Side-chain swaps in an antibody against NirD

The antibody Fv described here covered a patch of loops and adjoining strands on NirD, the small subunit of nitrite reductase from Gammaproteobacteria. That surface mixed exposed hydrophobic side chains with acidic ones and offered a stretch of backbone for hydrogen bonding.

Target sequence: MSWQHVCTRQDLVAGGGVAALVDGEQVALFYLPDQSPPLYAIGNRDPIGGANVLSRGIVGDVSGELVVASPLYKQHFSLLTGVCLEQGDVAVPVWEVKLDGDKVSLRPPAAALNRTGT

Starting antibody: VH: EVQLLESGGGLVQPGGSLRLSCAASGFTFSDITMSWVRQAPGKGLEWVSSIFYSRGFTYYADSVKGRFTISRDNSKNTLYLQMNSLRAEDTAVYYCARVGYLDNYSIIPGDVWGQGTTVTVSS VL: QAVLTQPASLSASPGASASLTCTLRSGFSVGGHPIYWYQQKPGSPPQYLLRYYSDSDKQQGSGVPSRFSGSKDASANAGILLISGLQSEDEADYYCMIAYGFRWVFGGGTKLTVL

Modelled complex:
Amino acid sequence: MSWQHVCTRQDLVAGGGVAALVDGEQVALFYLPDQSPPLYAIGNRDPIGGANVLSRGIVGDVSGELVVASPLYKQHFSLLTGVCLEQGDVAVPVWEVKLDGDKVSLRPPAAALNRTGT
Amino acid sequence: EVQLLESGGGLVQPGGSLRLSCAASGFTFSDITMSWVRQAPGKGLEWVSSIFYSRGFTYYADSVKGRFTISRDNSKNTLYLQMNSLRAEDTAVYYCARVGYLDNYSIIPGDVWGQGTTVTVSS
Amino acid sequence: QAVLTQPASLSASPGASASLTCTLRSGFSVGGHPIYWYQQKPGSPPQYLLRYYSDSDKQQGSGVPSRFSGSKDASANAGILLISGLQSEDEADYYCMIAYGFRWVFGGGTKLTVL
């Protein structure tokens, strides 16, 4: 899978998220300029609540873990692993993201595209 | 088909170090989150650590945090556990376990396990 | 107090049923957690059996006989593994588990003896 250019640095909201659409998939893209790396990308669908809302969630820190709180039921999803804090067998896909100059590019996780992980 | 094979166990003194390996085959290793689970003699199962497919991010049980380091080499399909500052209570069989996927949003912790490797910490 | 509590042992006759309980500590609600079950025979690694969240959200491990099933008893705040038509090869240790707080939390295990 190749990197796809989705937006520029100017499209990002410091401290929060924006939604991007890549090949029919909604991705929540978070820009945290005080972090290294400063960009995080996870699937935008909250699988507990069933809606594409995670980009509108509140970013926070729970015991040193960067998380987003879903607007639906306030479950927290790790920006690093996609795992739900409250239901640890639930996870959203984690997308690879990079910032190259002003270009923001995404690449889908191989696990999300390959459901034959047996 | 899917196989996990641990190695590297042995006898070590308190304060010593040991590195465990888990060779994986029969699946795309780089796509899969991997874990270590241990079992002290005559005792139950204790989760030790997990390493995620995404950027190799890790979680540790409080009992091993700061002493153990989980890592992976995707080019060799191998999971590692570096164990430092070993204590008698670390004596156990150490199992390599895979985190399977039910769908894009649901996992199955420990859907496949290795045979285990024995670590004995004794003075 | 342990998060998950299982009785240390249970005995049942061949052909009968065994009901293995996994009780969650006060502060956890069984209705909010999928319960995972593993079987371990002496000298062998654990094997995944099944997960149970609800009758509409459950999953059986590959090759696990249908006589193994999961349920919950909300009044007891417990997950349940039911083994019907007990056979001698069902004699094993059984562990429950929940994934919580970025961790796996196992019960203490139940040794099932088939007499």
């Amino acid at each position: 899978m190749s990197w796809q250019h989705v937006c520029t640095r100017q499209d990002l909201v410091a401290g929060g998220g924006v939604a991007a659409l890549v090949d029919g998939e909604q991705v929540a893209l978070f820009y945290l300029p005080d972090q290294s790396p400063p960009l995080y990308a996870i699937g935008n669908r909250d699988p507990i609540g069933g809606a594409n809302v995670l980009s509108r969630g509140i970013v926070g820190d729970v015991s040193g873990e960067l998380v987003v709180a879903s607007p639906l039921y306030k479950q927290h999803f790790s920006l690093l692993t996609g795992v739900c804090l409250e239901q640890g067998d639930v996870a959203v896909p984690v997308w690879e993201v990079k910032l190259d100059g002003d270009k923001v590019s995404l690449r889908p996780p191989a696990a999300a595209l390959n459901r034959t992980g047996t | 088909e899917v196989q996990l094979l641990e190695s590297g166990g042995g006898l070590v003194q308190p304060g010593g170090s040991l590195r465990l390996s888990c060779a994986a085959s029969g699946f795309t290793f780089s796509d899969i989150t991997m874990s270590w689970v241990r079992q002290a003699p005559g005792k139950g199962l204790e989760w030790v650590s997990s390493i995620f497919y995404s950027r190799g991010f890790t979680y540790y049980a409080d009992s091993v945090k700061g002493r153990f380091t989980i890592s992976r080499d995707n080019s060799k399909n191998t999971l590692y556990l570096q164990m430092n500052s070993l204590r008698a209570e670390d004596t156990a069989v150490y199992y390599c376990a895979r985190v399977g996927y039910l769908d894009n949003y649901s996992i199955i912790p420990g859907d496949v396990w290795g045979q285990g490797t024995t670590v004995t910490v004794s003075s | 107090q342990a998060v998950l509590t299982q009785p240390a042992s249970l005995s049942a006759s061949p052909g009968a049923s065994a009901s293995l309980t996994c009780t969650l500590r006060s502060g956890f609600s069984v209705g909010g957690h999928p319960i995972y079950w593993y079987q371990q025979k002496p000298g062998s690694p654990p094997q995944y059996l099944l997960r149970y969240y609800s009758d509409s959200d459950k999953q059986q491990g590959s090759g696990v006989p249908s006589r193994f099933s999961g349920s919950k008893d909300a009044s007891a705040n417990a997950g349940i593994l039911l083994i019907s038509g007990l056979q001698s090869e069902d004699e094993a240790d059984y562990y429950c588990m929940i994934a919580y707080g970025f961790r796996w939390v196992f019960g203490g295990g139940t040794k099932l003896t088939v007499l």

All structures and outcomes were computed, not measured, with each effect judged from a predicted interface. Antibody residues are marked heavy or light, and unmarked residues belong to the target. Numbering runs sequentially along each chain. Each round made one swap in the current lead, the best design up to that point.

1. Heavy D31F replaced a CDR-H1 aspartate that rested against target Ala110 and Ala111. Following the swap, the complex showed impaired predicted binding, and the starting design remained the lead. The phenylalanine could not be placed reliably, so no contacts explained the loss.

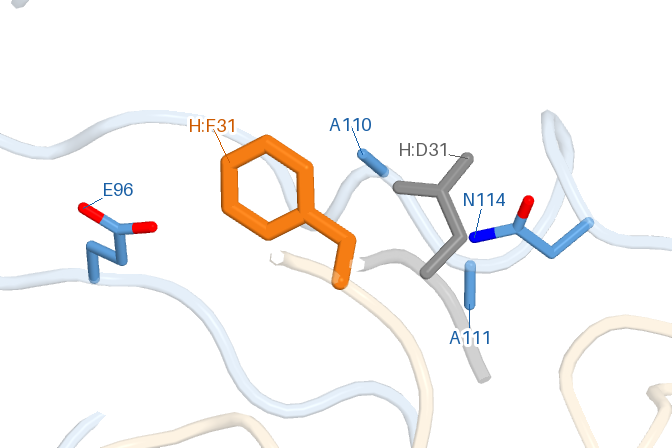
Heavy D31F, with the old side chain in gray, the new one in orange, and target Glu96, Ala110, Ala111 and Asn114 in blue. Here and below, any dashes link polar atoms that lie close in one sampled model; a bond that most other predictions lack is treated as absent in the text.

2. Heavy F57M exchanged a CDR-H2 phenylalanine that lay against target Leu80. When introduced into this binder, it impaired modelled binding and was dropped. The methionine's position was uncertain, leaving the cause open.

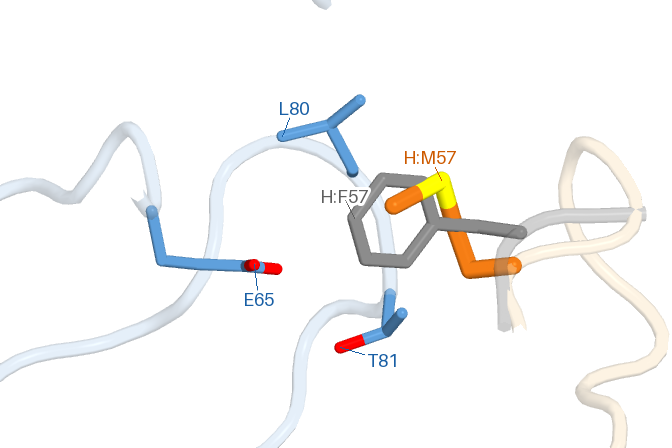
Heavy F57M beside target Glu65, Leu80 and Thr81.

3. Light P34S replaced a CDR-L1 proline in contact with target Asp89. For this variant, predicted affinity rose sharply, and it became the current lead. The serine formed a hydrogen bond with Asp89, which proline cannot do. The gain could have come from that bond or simply from removing a rigid, nonpolar ring beside the carboxylate.

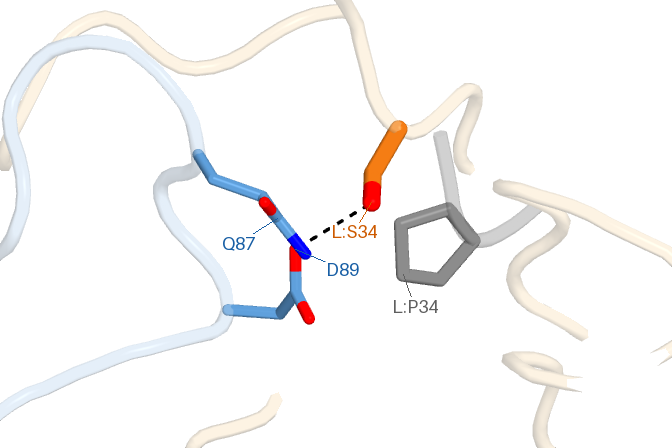
Light P34S with target Gln87 and Asp89.

4. Light F102R changed a CDR-L3 phenylalanine that sat against target Thr81 and Val83. As a result, much of the computed affinity was lost, and the phenylalanine stayed. No dependable arrangement emerged for the arginine, though a flexible, charged side chain was plausibly a poor substitute for a ring on this largely nonpolar spot.

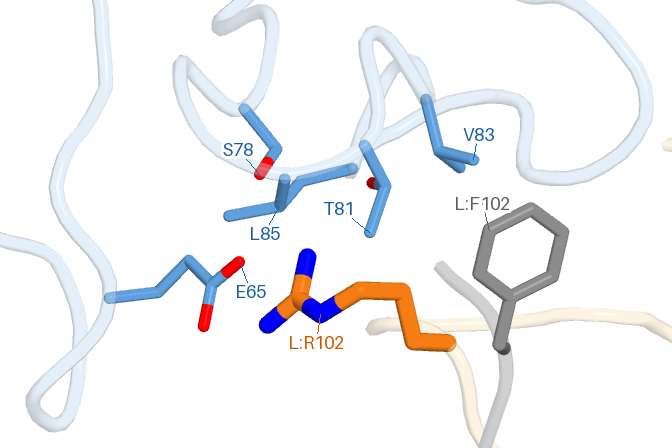
Light F102R among target Glu65, Ser78, Thr81, Val83 and Leu85.

5. Heavy N104Y replaced a CDR-H3 asparagine that only grazed target Ala91, Pro93 and Ala112. Following the swap, the complex showed improved predicted binding, and the tyrosine joined the lead. It lay against Pro93 and Leu113 and hydrogen-bonded to Glu25. The larger ring probably reached surface that asparagine had left loosely covered.

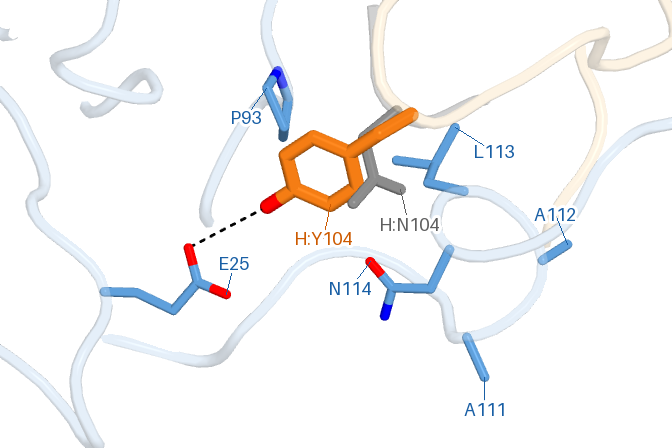
Heavy N104Y near target Glu25, Pro93, Ala112 and Leu113.

6. Light S34F exchanged the serine that hydrogen-bonded to target Asp89. Introduced into the current lead, it severely impaired modelled binding, so serine was retained. The new ring had no trustworthy placement, but a bulky hydrophobic group would likely have crowded the aspartate and its polar partners.

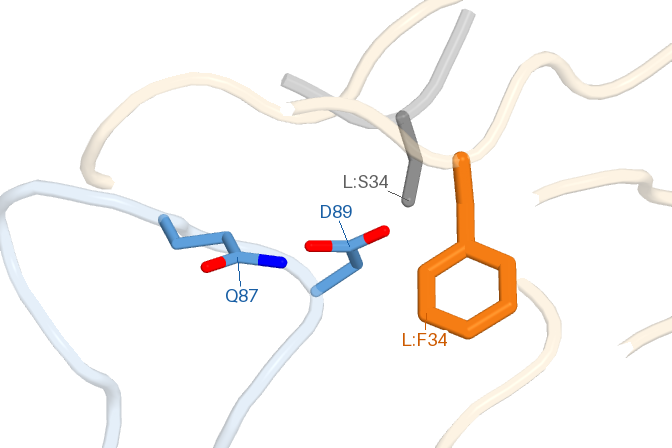
Light S34F with target Gln87 and Asp89.

7. Heavy L102T altered a CDR-H3 leucine that brushed target Thr116 and Gly117. For this variant, predicted affinity fell steeply relative to the current lead, and it was set aside. Threonine made no lasting target contact, and interactions shifted elsewhere: some appeared, but heavy Tyr104 lost its hydrogen bond to Glu25 and heavy Ser54 lost touch with Val94. The leucine may have supported the loop's shape despite touching so little of the target.

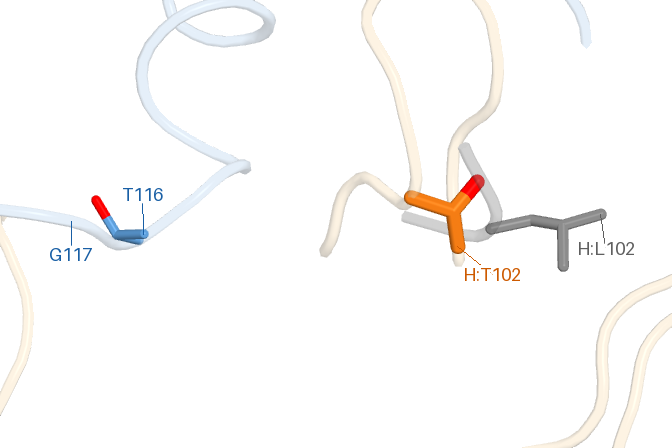
Heavy L102T beside target Thr116 and Gly117.

8. Heavy F57Y added a hydroxyl to the ring lying against target Leu80. As a result, computed affinity was gained, and the swap was carried forward. Tyrosine touched both Leu80 and Thr81, while heavy Arg55 gained a hydrogen bond to the Val97 backbone and heavy Tyr104 reached Arg115. The benefit may have come from broader contact and the settling of nearby residues, since the hydroxyl showed no bond of its own to the target.

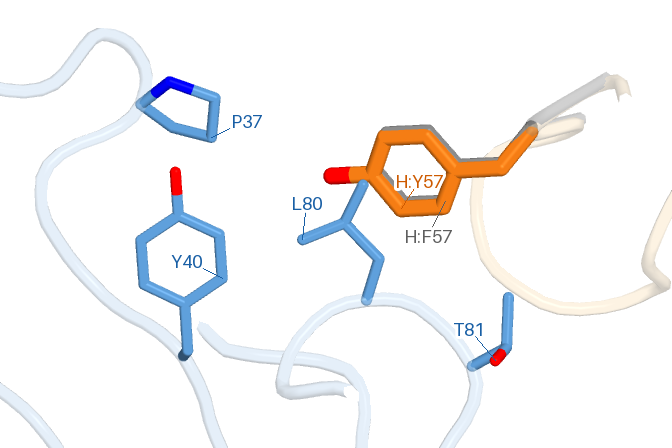
Heavy F57Y among target Pro37, Tyr40, Leu80 and Thr81.

9. Light G101R replaced a CDR-L3 glycine that shared a backbone hydrogen bond with target Leu85. Following the swap, the complex showed essentially unchanged predicted binding, and the lead kept glycine. Arginine preserved the bond and leaned on Leu85, with mixed gains and losses elsewhere. A main-chain interaction could apparently tolerate a very different side chain.

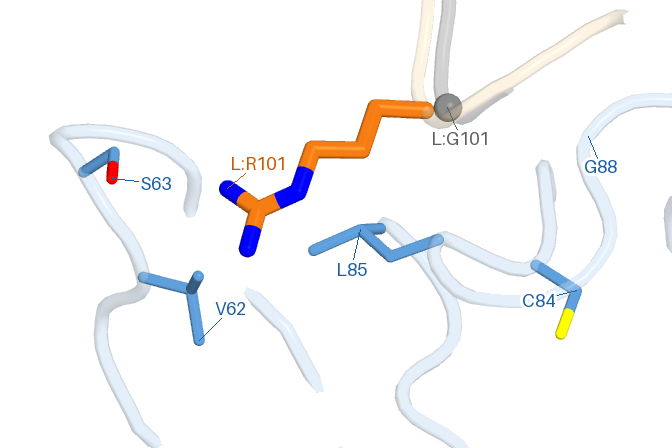
Light G101R near target Val62, Ser63, Cys84 and Leu85.

10. Heavy Y105D changed a CDR-H3 tyrosine nestled among target Arg45, Pro47, Val92 and Pro93, with its backbone hydrogen-bonded to that of Ala91. When introduced, it greatly impaired modelled binding and was rejected. Aspartate kept the backbone bond and the Pro47 contact and formed a salt bridge with Arg45, but no longer reached Val92 or Pro93. The new charge pair seemingly could not repay the loss of the ring's broad packing.

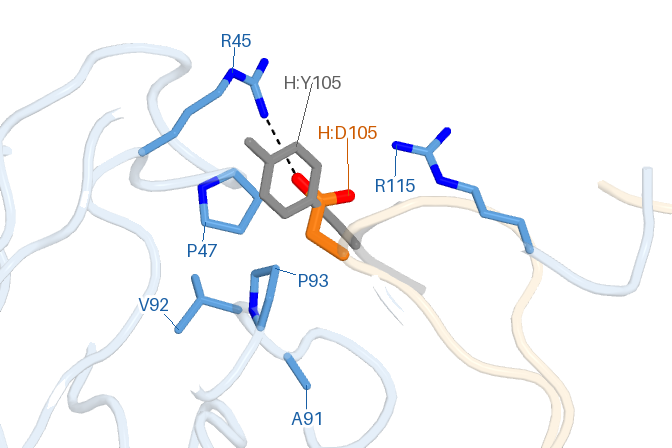
Heavy Y105D among target Arg45, Pro47, Ala91, Val92 and Pro93.

11. Heavy F52R replaced a CDR-H2 phenylalanine that covered target Thr81 and Val83. For this variant, predicted affinity fell far below that of the current lead, which stood. The arginine's position was unresolved. As in round 4, putting a charge against this patch was a possible cause.

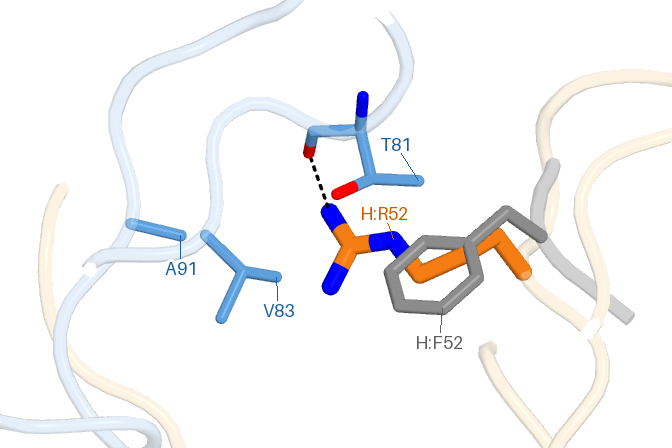
Heavy F52R with target Thr81, Val83 and Ala91.

12. Heavy D103Y exchanged a CDR-H3 aspartate whose backbone hydrogen-bonded to target Arg115. As a result, a great deal of computed affinity was lost, and the swap was discarded. Tyrosine only skimmed Leu113 and Asn114, and the contacts lost elsewhere included the salt bridge from light Arg51 to Asp89. The bulky ring may have disturbed how the loop, and with it the antibody, was seated.

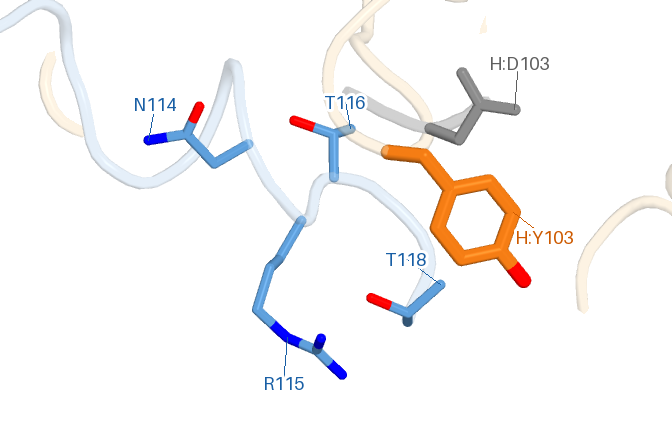
Heavy D103Y near target Asn114, Arg115 and Thr116.

13. Light S34G removed the side chain that hydrogen-bonded to target Asp89. Following the swap, predicted binding was about the same, and serine stayed in the lead. Glycine made only faint contact with Asp89. This suggested that the gain in round 3 owed more to replacing proline with something small than to the hydrogen bond.

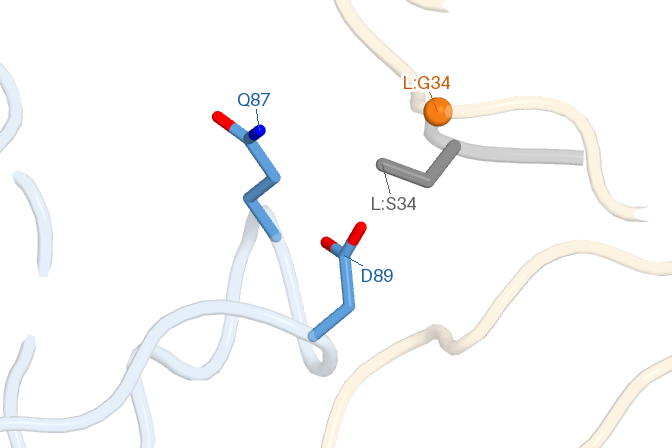
Light S34G with target Gln87 and Asp89.

14. Heavy Y57V shortened the side chain resting on target Leu80 and Thr81. When introduced into the lead, it had no appreciable effect on modelled binding and was not adopted. Valine touched the same residues, and heavy Ser54 gained a hydrogen bond to the Leu80 backbone amid other shifts. An aromatic ring appeared unnecessary here.

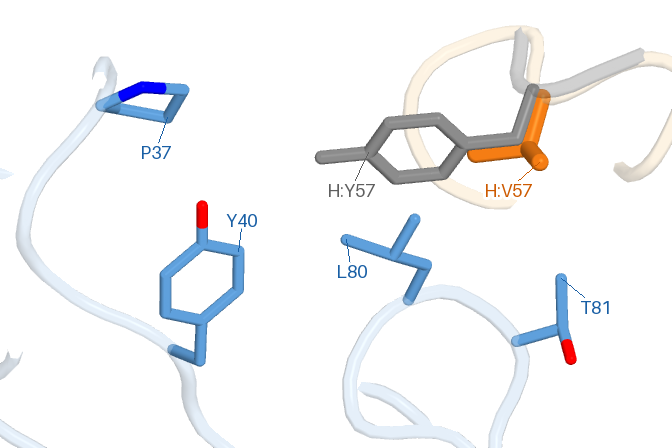
Heavy Y57V among target Pro37, Tyr40, Leu80 and Thr81.

15. Heavy Y57R put a charged residue in place of that same tyrosine on target Leu80 and Thr81. For this variant, predicted affinity stayed roughly level, so tyrosine remained. Arginine kept both contacts and added a salt bridge with Glu65, while heavy Arg55 lost its bond to Val97. The long aliphatic stem probably supplied the packing, with the nearby glutamate accommodating the charge.

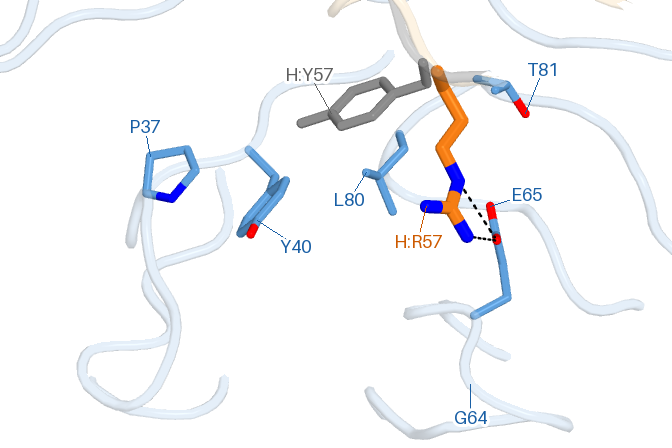
Heavy Y57R near target Tyr40, Glu65, Leu80 and Thr81.

16. Heavy S54Y enlarged a CDR-H2 serine that touched target Val94. As a result, computed affinity was gained, and this variant became the current lead. Tyrosine kept the Val94 contact, extended to Glu96 and hydrogen-bonded to the Val97 backbone. Its length likely let it engage a strand beyond serine's reach.

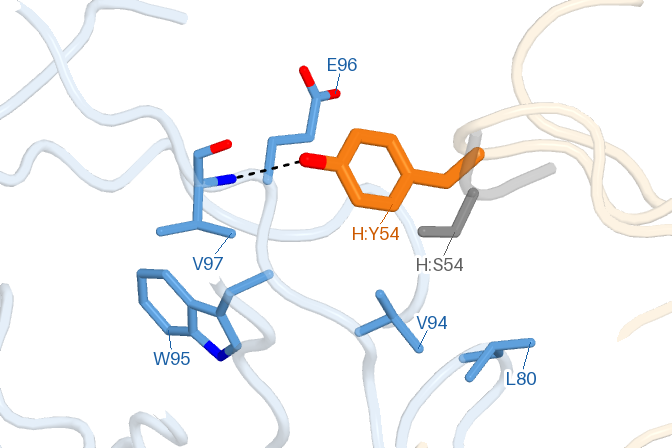
Heavy S54Y beside target Val94, Trp95, Glu96 and Val97.

17. Heavy D103N neutralized an aspartate that, in this lead, had no persistent target contact. Following the swap, the complex showed little change in predicted binding, and aspartate was kept. Asparagine did not engage the target either. Together with round 12, this suggested that size or shape mattered more here than charge.

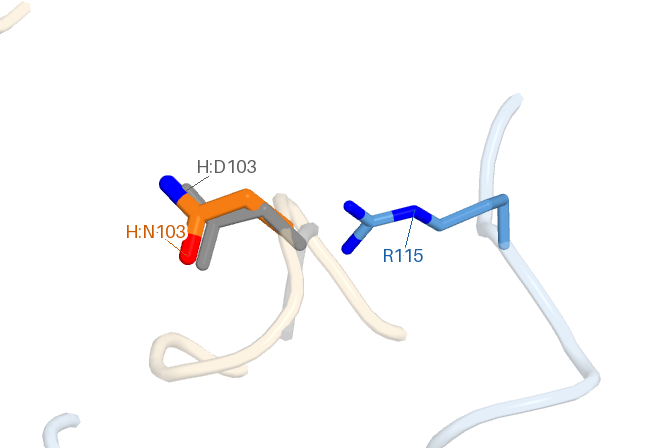
Heavy D103N with target Arg115.

The best design overall was the lead from round 16, carrying light P34S and heavy N104Y, F57Y and S54Y. Its predicted binding was far better than that of the start, and its interface was modelled with confidence.

Final antibody: VH: EVQLLESGGGLVQPGGSLRLSCAASGFTFSDITMSWVRQAPGKGLEWVSSIFYYRGYTYYADSVKGRFTISRDNSKNTLYLQMNSLRAEDTAVYYCARVGYLDYYSIIPGDVWGQGTTVTVSS VL: QAVLTQPASLSASPGASASLTCTLRSGFSVGGHSIYWYQQKPGSPPQYLLRYYSDSDKQQGSGVPSRFSGSKDASANAGILLISGLQSEDEADYYCMIAYGFRWVFGGGTKLTVL

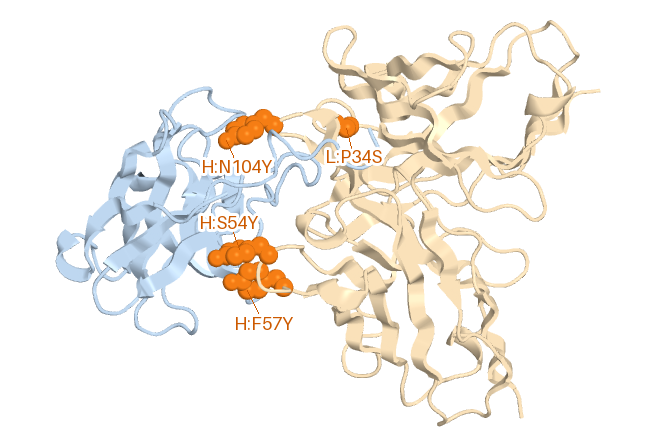
The whole final complex, with the target in pale blue, the antibody in pale orange and side chains that differ from the start as orange spheres.

On the light chain, the predictions favored a polar, uncrowded setting for target Asp89: light Tyr36 and light Arg51 as partners, and a small serine or glycine at light position 34 instead of proline or phenylalanine. Backbone hydrogen bonds held the same target loop, linking light Gly101 to Leu85, light Ala99 to Gly88, heavy Ile107 to Asp89 and heavy Tyr105 to Ala91.

Around that loop, the predictions favored aromatic coverage: heavy Phe52 and light Phe102 over the Thr81 and Val83 region, heavy Tyr104 and heavy Tyr105 around Pro93, and heavy Tyr54 reaching from Val94 to Val97. Heavy position 57, on Leu80, accepted tyrosine, valine or arginine about equally, with phenylalanine and methionine less favored. The swaps to avoid were charged replacements for heavy Phe52, heavy Tyr105 or light Phe102, large rings at heavy positions 31 and 103, and threonine in place of heavy Leu102, a residue that appeared to matter despite its slight contact with the target.